Researcher: The binder covers a largely helical surface of a DUF5082 domain-containing protein from Bacillota, where hydrophobic side chains lie among charged and polar ones.

The target sequence is: MGKIGVYYSASSTLIKNIGKCRNQLKKQNDDVSKALRKLGEINENYYELNRIYDNLNSVKNKSNSDIVKLEKFGEKLNNYVEMVKRSDNDIYNVL

The starting design, a 69-residue minibinder, is: MLEDEVRKAIREISLQILGMLEEALAELEKVEERDPSGNPDDSEKIASAKEDIQAAIARAQKRAKKPDQ

Co-folded model of the target and the binder:
């Protein structure tokens, strides 16, 4: 119970922190999206802003990819924790 | 260890976003300087974009100072 309980608690904390990280990226992505909309209103008159628009759009896409990766990682970790929890229960019941 | 890797990845992305927003602000300021008698509609749009970008920069800087723990 000591080692397994400590492992389970540490894993739950990691899952929670992954969720916080994903939420932070989502908030940043919203800020970038707002900036992109405003730049899009200007670009037709100032062609040099097209490079900045493209750069921001690129980092938004990269950020979206990382949000998906964090979501998938959190799901895999949660599934692993559930498997360990079931295995621990099975061991306890056999004893 | 995994938590540290996640924090590092977020910090890298946050710093990249901050740099891009700062570059966007600097470029908008150059556009304003180049055309001081510019179209009033464009001046309003530029000011609005700067305001939103400045707010996004402030939030990104706040995140960089207080890593998620």
């Amino acid at each position: 119970m000591g080692k397994i309980g400590v492992y389970y608690s540490a894993s739950s904390t990691l899952i929670k922190n992954i969720g916080k990280c994903r939420n932070q990226l989502k908030k940043q992505n919203d800020d970038v999206s707002k900036a992109l909309r405003k730049l899009g209103e200007i670009n037709e008159n100032y062609y040099e802003l097209n490079r900045i628009y493209d750069n921001l759009n690129s980092v938004k896409n990269k950020s979206n990819s990382d949000i998906v990766k964090l979501e998938k990682f959190g799901e895999k970790l949660n599934n692993y924790v559930e498997m360990v929890k079931r295995s621990d229960n099975d061991i306890y019941n056999v004893l | 260890m995994l938590e540290d890797e996640v924090r590092k990845a977020i910090r890298e992305i946050s710093l990249q976003i901050l740099g891009m927003l700062e570059e966007a602000l600097a470029e908008l300021e150059k556009v304003e300087e180049r055309d001081p008698s510019g179209n009033p509609d464009d001046s309003e749009k530029i000011a609005s974009a700067k305001e939103d970008i400045q707010a996004a920069i402030a939030r990104a800087q706040k995140r960089a100072k207080k890593p998620d723990q």

Modeller: Its two helices lie along that surface. Every structure here, and whether binding rises or falls, is a computational prediction that no measurement has confirmed.

Researcher: The binder's Gln69, at the end of the chain, only grazes target Lys20. Does the Gln69→Ser mutant bind more tightly than the starting design?

Modeller: No, it is predicted to bind about as tightly. Serine makes no lasting contact, and there is little here to lose. The start remains the working design.

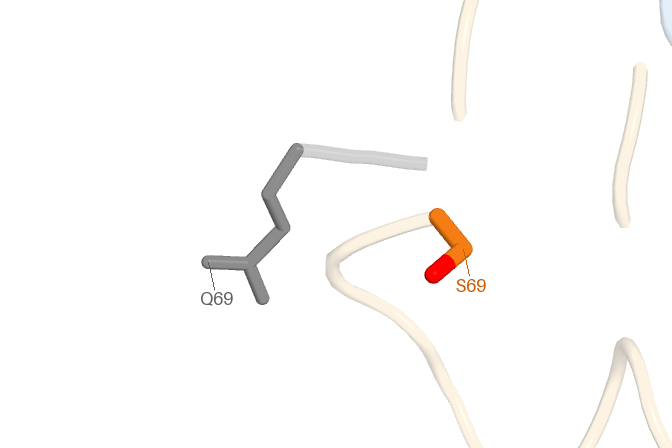
Gln69→Ser, with the old side chain gray and the new one orange; target residues, blue in these close-ups, are too distant to appear. Dashes in these pictures mark polar contacts in a single prediction; some don't hold up in repeat predictions, and the text doesn't count them.

Researcher: Next come Met20→Lys, Leu21→Asn and Gln54→Arg together. Met20 rests against target Asn55, Leu56 and Val59, Leu21 against target Leu56, and Gln54 has no consistent partner. Do they weaken or strengthen the grip?

Modeller: Neither, the modelled grip is essentially unchanged, so none is kept. The binder shifts: Lys20 hydrogen-bonds to target Ser58, both Lys20 and Asn21 touch target Val59, and Arg54 stays free. Contacts gained and lost elsewhere may cancel.

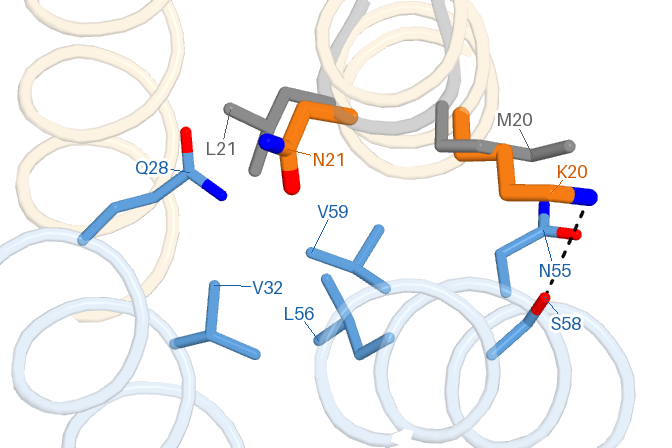
Met20→Lys and Leu21→Asn, with target Gln28, Val32, Asn55, Leu56, Ser58 and Val59.

Researcher: Glu3 touches target Leu14 and hydrogen-bonds to Asn17. Lys45 lies against target Ile42, while Arg63 touches target Gln28 and forms a salt bridge with Asp31. Is a mutant with Glu3→Pro, Lys45→Leu and Arg63→Lys better, worse or the same?

Modeller: Far worse in predicted binding, and it is dropped. It has no reliable placement on the target, so its contacts cannot be read. Proline could disturb the start of the first helix, but no single substitution can be blamed.

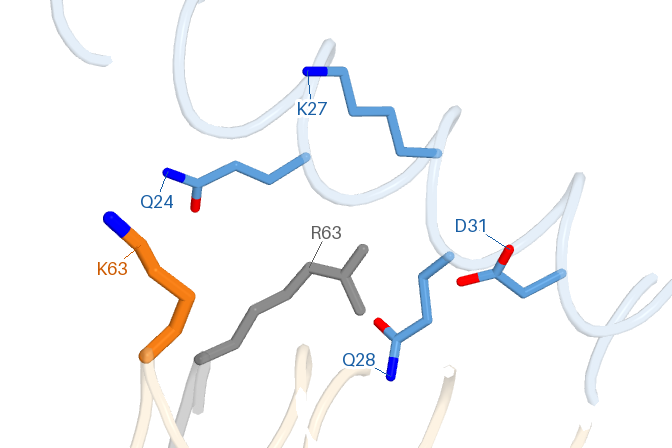
Arg63→Lys, with target Gln24, Lys27, Gln28 and Asp31.

Researcher: Now Arg63→Lys comes with Glu27→Tyr and Asp35→Phe. Glu27 lies against target Leu49 and Ile52 and pairs with Arg51, while Asp35 brushes target Tyr46. Does this combination hurt binding?

Modeller: Yes, it hurts predicted binding and is discarded. Tyr27 spreads over target Tyr46, Glu48, Leu49 and Ile52, Phe35 finds no partner, and Lys63 just reaches target Gln24. The salt bridges from binder positions 27, 34 and 63 disappear, and binder Val31 loses some packing. Tyrosine may crowd its neighbours, though its effect is not isolated.

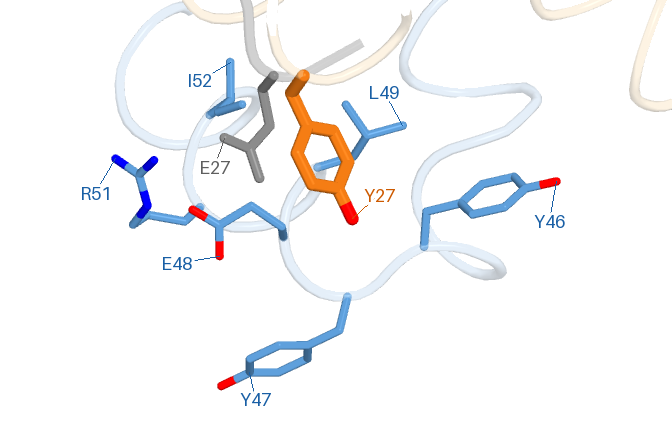
Glu27→Tyr, with target Tyr46, Tyr47, Glu48, Leu49, Arg51 and Ile52.

Researcher: Leu28, in the first helix, sits against target Leu39 and Leu49. Is Leu28→Ile expected to enhance or reduce affinity?

Modeller: It is expected to reduce it, so leucine stays. Ile28 keeps target Leu39 but loses Leu49. Isoleucine branches nearer the backbone, and that shape probably spans the two leucines less well, despite being equally large.

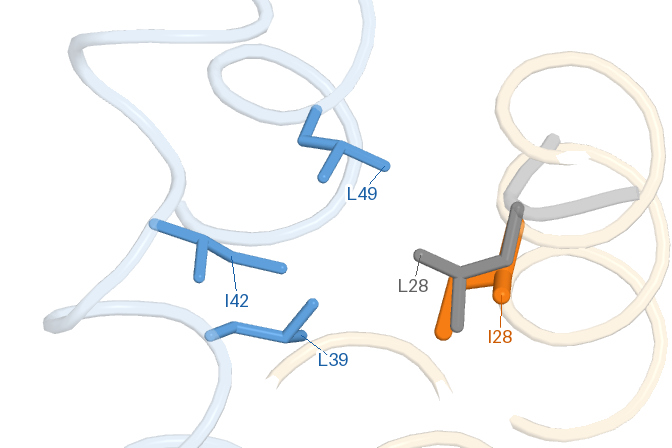
Leu28→Ile, with target Leu39, Ile42 and Leu49.

Researcher: Ser48, in the second helix, hydrogen-bonds to target Lys38. Does the Ser48→Arg mutant bind more tightly than the working design?

Modeller: No, about as tightly in the prediction, and it is not adopted. Arg48 hardly meets that lysine, suggesting that the hydrogen bond contributes little.

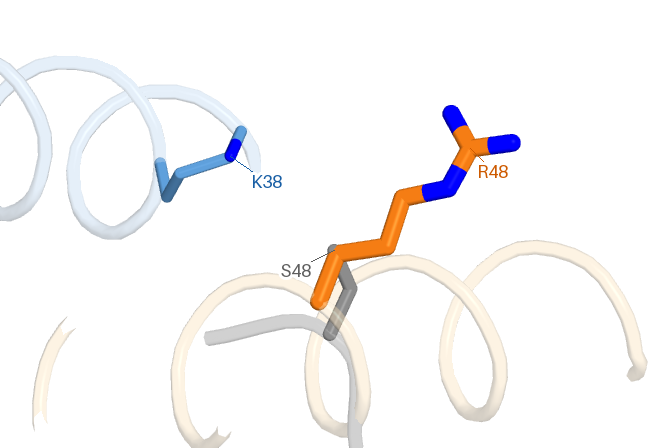
Ser48→Arg, with target Lys38.

Researcher: Does Lys45→Arg, at the binder position resting on target Ile42, weaken or strengthen the grip?

Modeller: Neither, the computed grip holds steady, and lysine stays. Arginine rests on the same isoleucine, presumably because both side chains offer a long hydrocarbon stem.

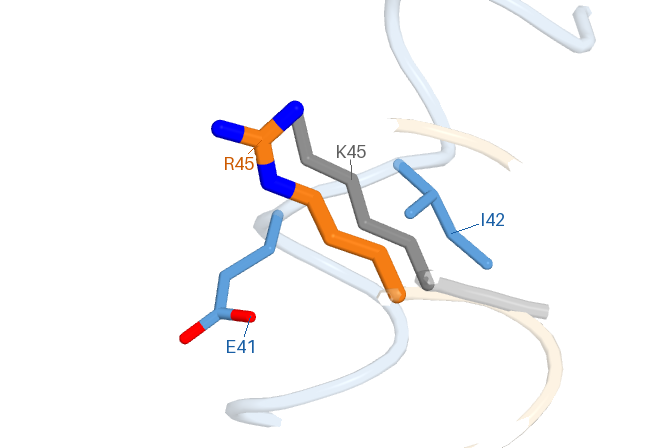
Lys45→Arg, with target Glu41 and Ile42.

Researcher: Ile13, in the first helix, contacts target Leu25 and Asp66. Is Ile13→Val better, worse or the same for binding?

Modeller: About the same by prediction, so isoleucine remains. Valine keeps target Leu25 and trades Asp66 for Ser63, while binder Glu23 loses its salt bridge with target Arg51. A slightly smaller hydrophobic residue seems sufficient here.

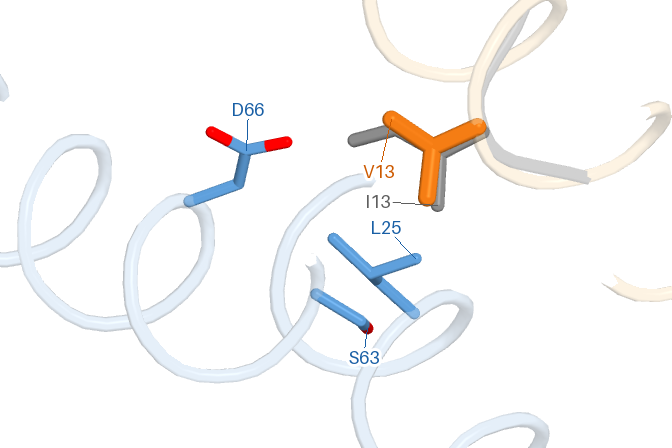
Ile13→Val, with target Leu25, Ser63 and Asp66.

Researcher: Val6 touches target Cys21, and Arg63 still meets target Gln28 and Asp31. Do Val6→Thr and Arg63→Ser hurt binding?

Modeller: No, predicted binding is essentially unchanged, and neither is carried forward. Threonine, shaped much like valine, keeps target Cys21. Ser63 hydrogen-bonds to target Gln24 and Gln28, which may offset the lost salt bridge.

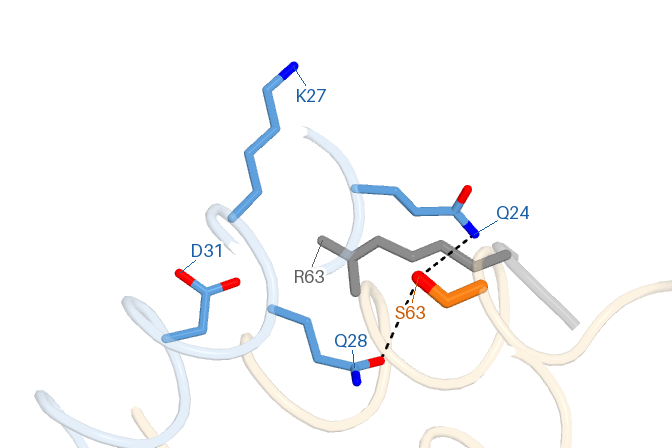
Arg63→Ser, with target Gln24, Lys27, Gln28 and Asp31.

Researcher: Asp52, in the second helix, lies against target Lys38 and forms a salt bridge with it. Is Asp52→Phe expected to enhance or reduce affinity?

Modeller: It is expected to enhance it, and this mutant becomes the working design. The ring lies across target Asp31, Lys34, Ala35 and Lys38. Lysines have greasy stems beneath their charged tips, and covering those together with the alanine probably outweighs an exposed salt bridge.

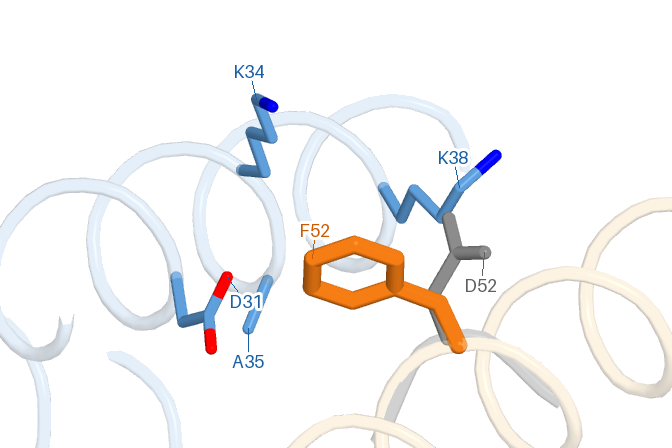
Asp52→Phe, with target Asp31, Lys34, Ala35 and Lys38.

Researcher: Phe52→His puts a different ring over that patch. Does this mutant bind more tightly than the working design?

Modeller: No, it is predicted to bind less tightly, so phenylalanine stays. Histidine reaches only target Lys38. Being smaller and more polar, it supports the inference that this patch favors broad nonpolar cover.

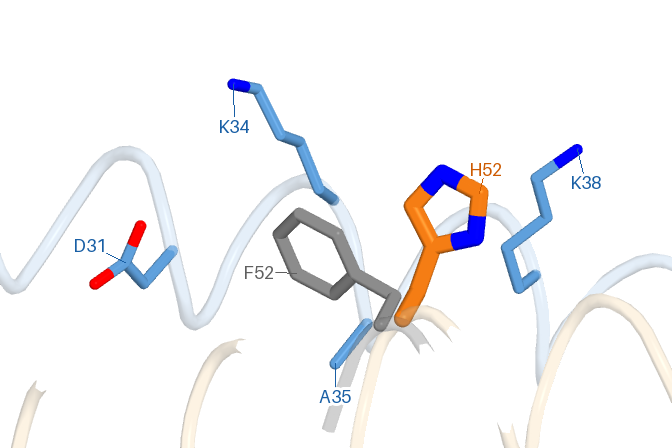
Phe52→His, with target Asp31, Lys34, Ala35 and Lys38.

Researcher: In the working design, Gln16 touches target Val59 and hydrogen-bonds to Lys62, while Glu27 lies against target Leu49 and Ile52. Do Gln16→Asp and Glu27→Arg weaken or strengthen the grip?

Modeller: They weaken the modelled grip and are set aside. Asp16 gains a salt bridge with target Lys62 but leaves Val59. Arg27 loses target Leu49 and brings a positive charge near target Arg51. Repulsion is a plausible cause, although either substitution could be responsible.

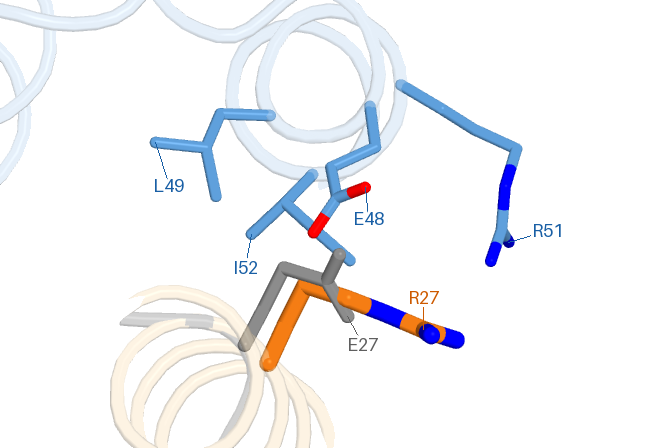
Glu27→Arg, with target Glu48, Leu49, Arg51 and Ile52.

Researcher: Arg63 now leans on target Gln24 and Gln28. Is Arg63→His better, worse or the same?

Modeller: The same in predicted binding, so arginine remains. Histidine touches target Cys21 and Gln24 instead. Together with the serine mutant, this suggests that position 63 does not need a positive charge.

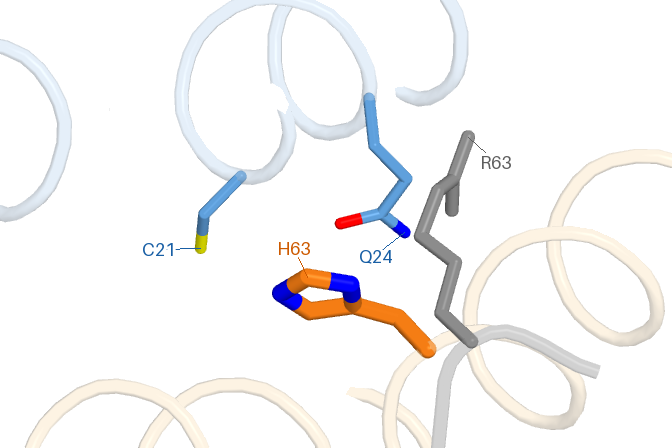
Arg63→His, with target Cys21 and Gln24.

Researcher: Val31, late in the first helix, contacts target Tyr46, Glu48 and Leu49. Ala60, in the second, skims target Gln28. Do Val31→Ile and Ala60→Ile hurt binding?

Modeller: No, they are predicted to help, and both join Phe52 in the working design. Ile31 keeps the same partners, Ile60 settles against target Gln28, and binder Ile53 now meets target Leu39, though a few contacts along the first helix lapse. The added hydrophobic bulk may fill space better, but the credit belongs to the pair.

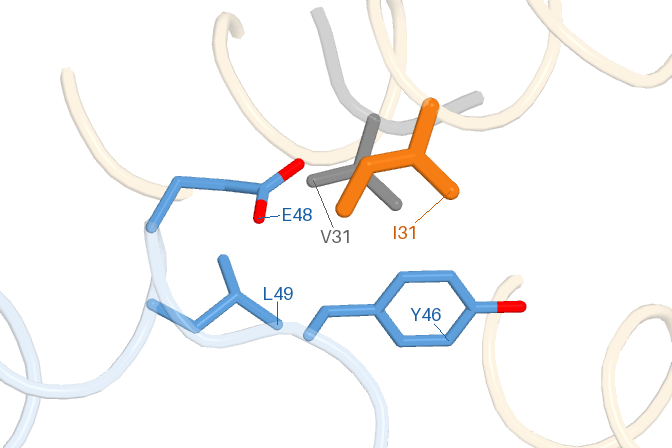
Val31→Ile, with target Tyr46, Glu48 and Leu49.

Researcher: Glu23 forms a salt bridge with target Arg51 and touches Ile52. Is Glu23→Lys expected to enhance or reduce affinity?

Modeller: Neither is expected, and glutamate stays. Lysine loses the bridge but still touches target Ile52. Even a charge reversal is tolerated, perhaps because the tip can point into solvent.

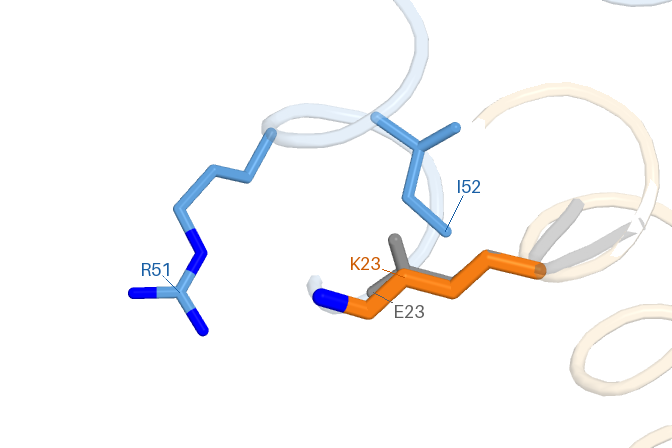
Glu23→Lys, with target Arg51 and Ile52.

Researcher: Arg34, at the end of the first helix, forms a salt bridge with target Glu48. Does the Arg34→Leu mutant bind more tightly?

Modeller: No, the prediction has it binding about as tightly, so arginine is retained. Leucine makes no persistent contact. The bridge may be worth little, or its loss may be offset as binder Glu27 no longer sits near the like-charged target Glu48.

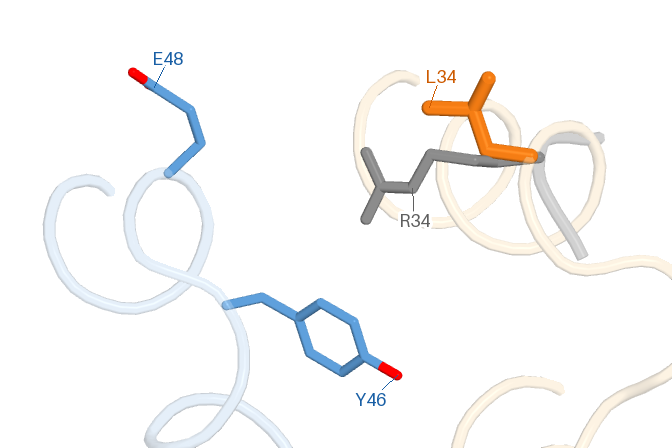
Arg34→Leu, with target Tyr46 and Glu48.

Researcher: Leu21 touches target Leu56. Glu27 lies against target Leu49 and Ile52, close to Glu48, and Asp35, in the connecting loop, has no regular partner. Do Leu21→Asn, Glu27→Gly and Asp35→Asn weaken or strengthen the grip?

Modeller: They strengthen the predicted grip, and all three are kept. Asn21 hydrogen-bonds to target Gln28, Gly27 scarcely touches target Ile52, and Asn35 rests on target Tyr46. The binder shifts, its first helix giving up some contacts with target Asn17 and Cys21 for others with Leu14 and Leu77. Removing negative charge near target Glu48 and making room at position 27 may both help. None earns the credit alone, and Leu21→Asn also appears in an earlier mutant with no predicted gain.

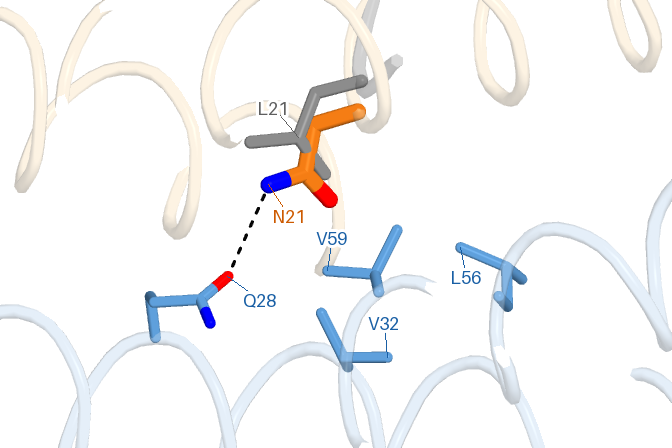
Leu21→Asn, with target Gln28, Val32, Leu56 and Val59.

Researcher: Which design is best overall?

Modeller: This last one, which carries Leu21→Asn, Glu27→Gly, Val31→Ile, Asp35→Asn, Asp52→Phe and Ala60→Ile. Its predicted binding is far better than the start's, and its interface is modelled with confidence.

Its sequence is: MLEDEVRKAIREISLQILGMNEEALAGLEKIEERNPSGNPDDSEKIASAKEFIQAAIARIQKRAKKPDQ

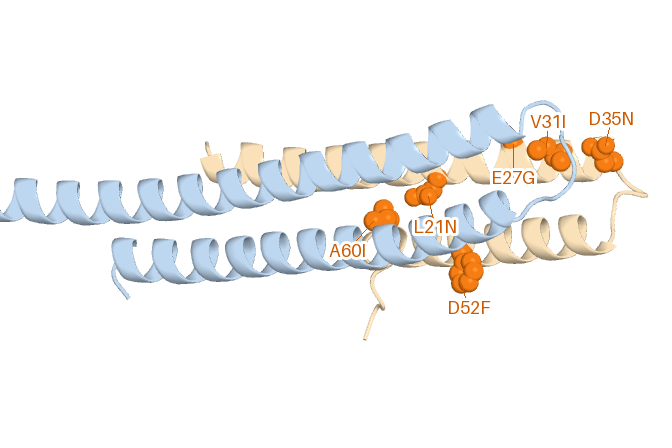
The final complex, with the target pale blue, the binder pale orange and side chains that differ from the start as orange spheres.

Researcher: What does this target want from a binder?

Modeller: The predictions favor well-fitted nonpolar contact along both helices. In the final model, binder Leu2, Val6, Ile10, Ile13 and Ile17 cover a strip that includes target Leu14, Ile18, Leu25 and Phe73. The clearest single preferences are phenylalanine at binder position 52, over target Ala35 and the neighbouring lysines, and leucine at 28, against target Leu39.

Isoleucines at binder positions 31 and 60, facing target Tyr46 and Gln28, are favored as a pair. Glycine at 27 is favored as a set with asparagines at 21 and 35, which meet those same target residues. Binder positions 23, 34, 48 and 63 tolerate changes of charge, so their polar contacts seem secondary.

The predictions argue against aspartate or histidine at binder position 52 and isoleucine at 28. With less certainty, because they come only in combinations, they also disfavor tyrosine or arginine at 27 and proline at 3.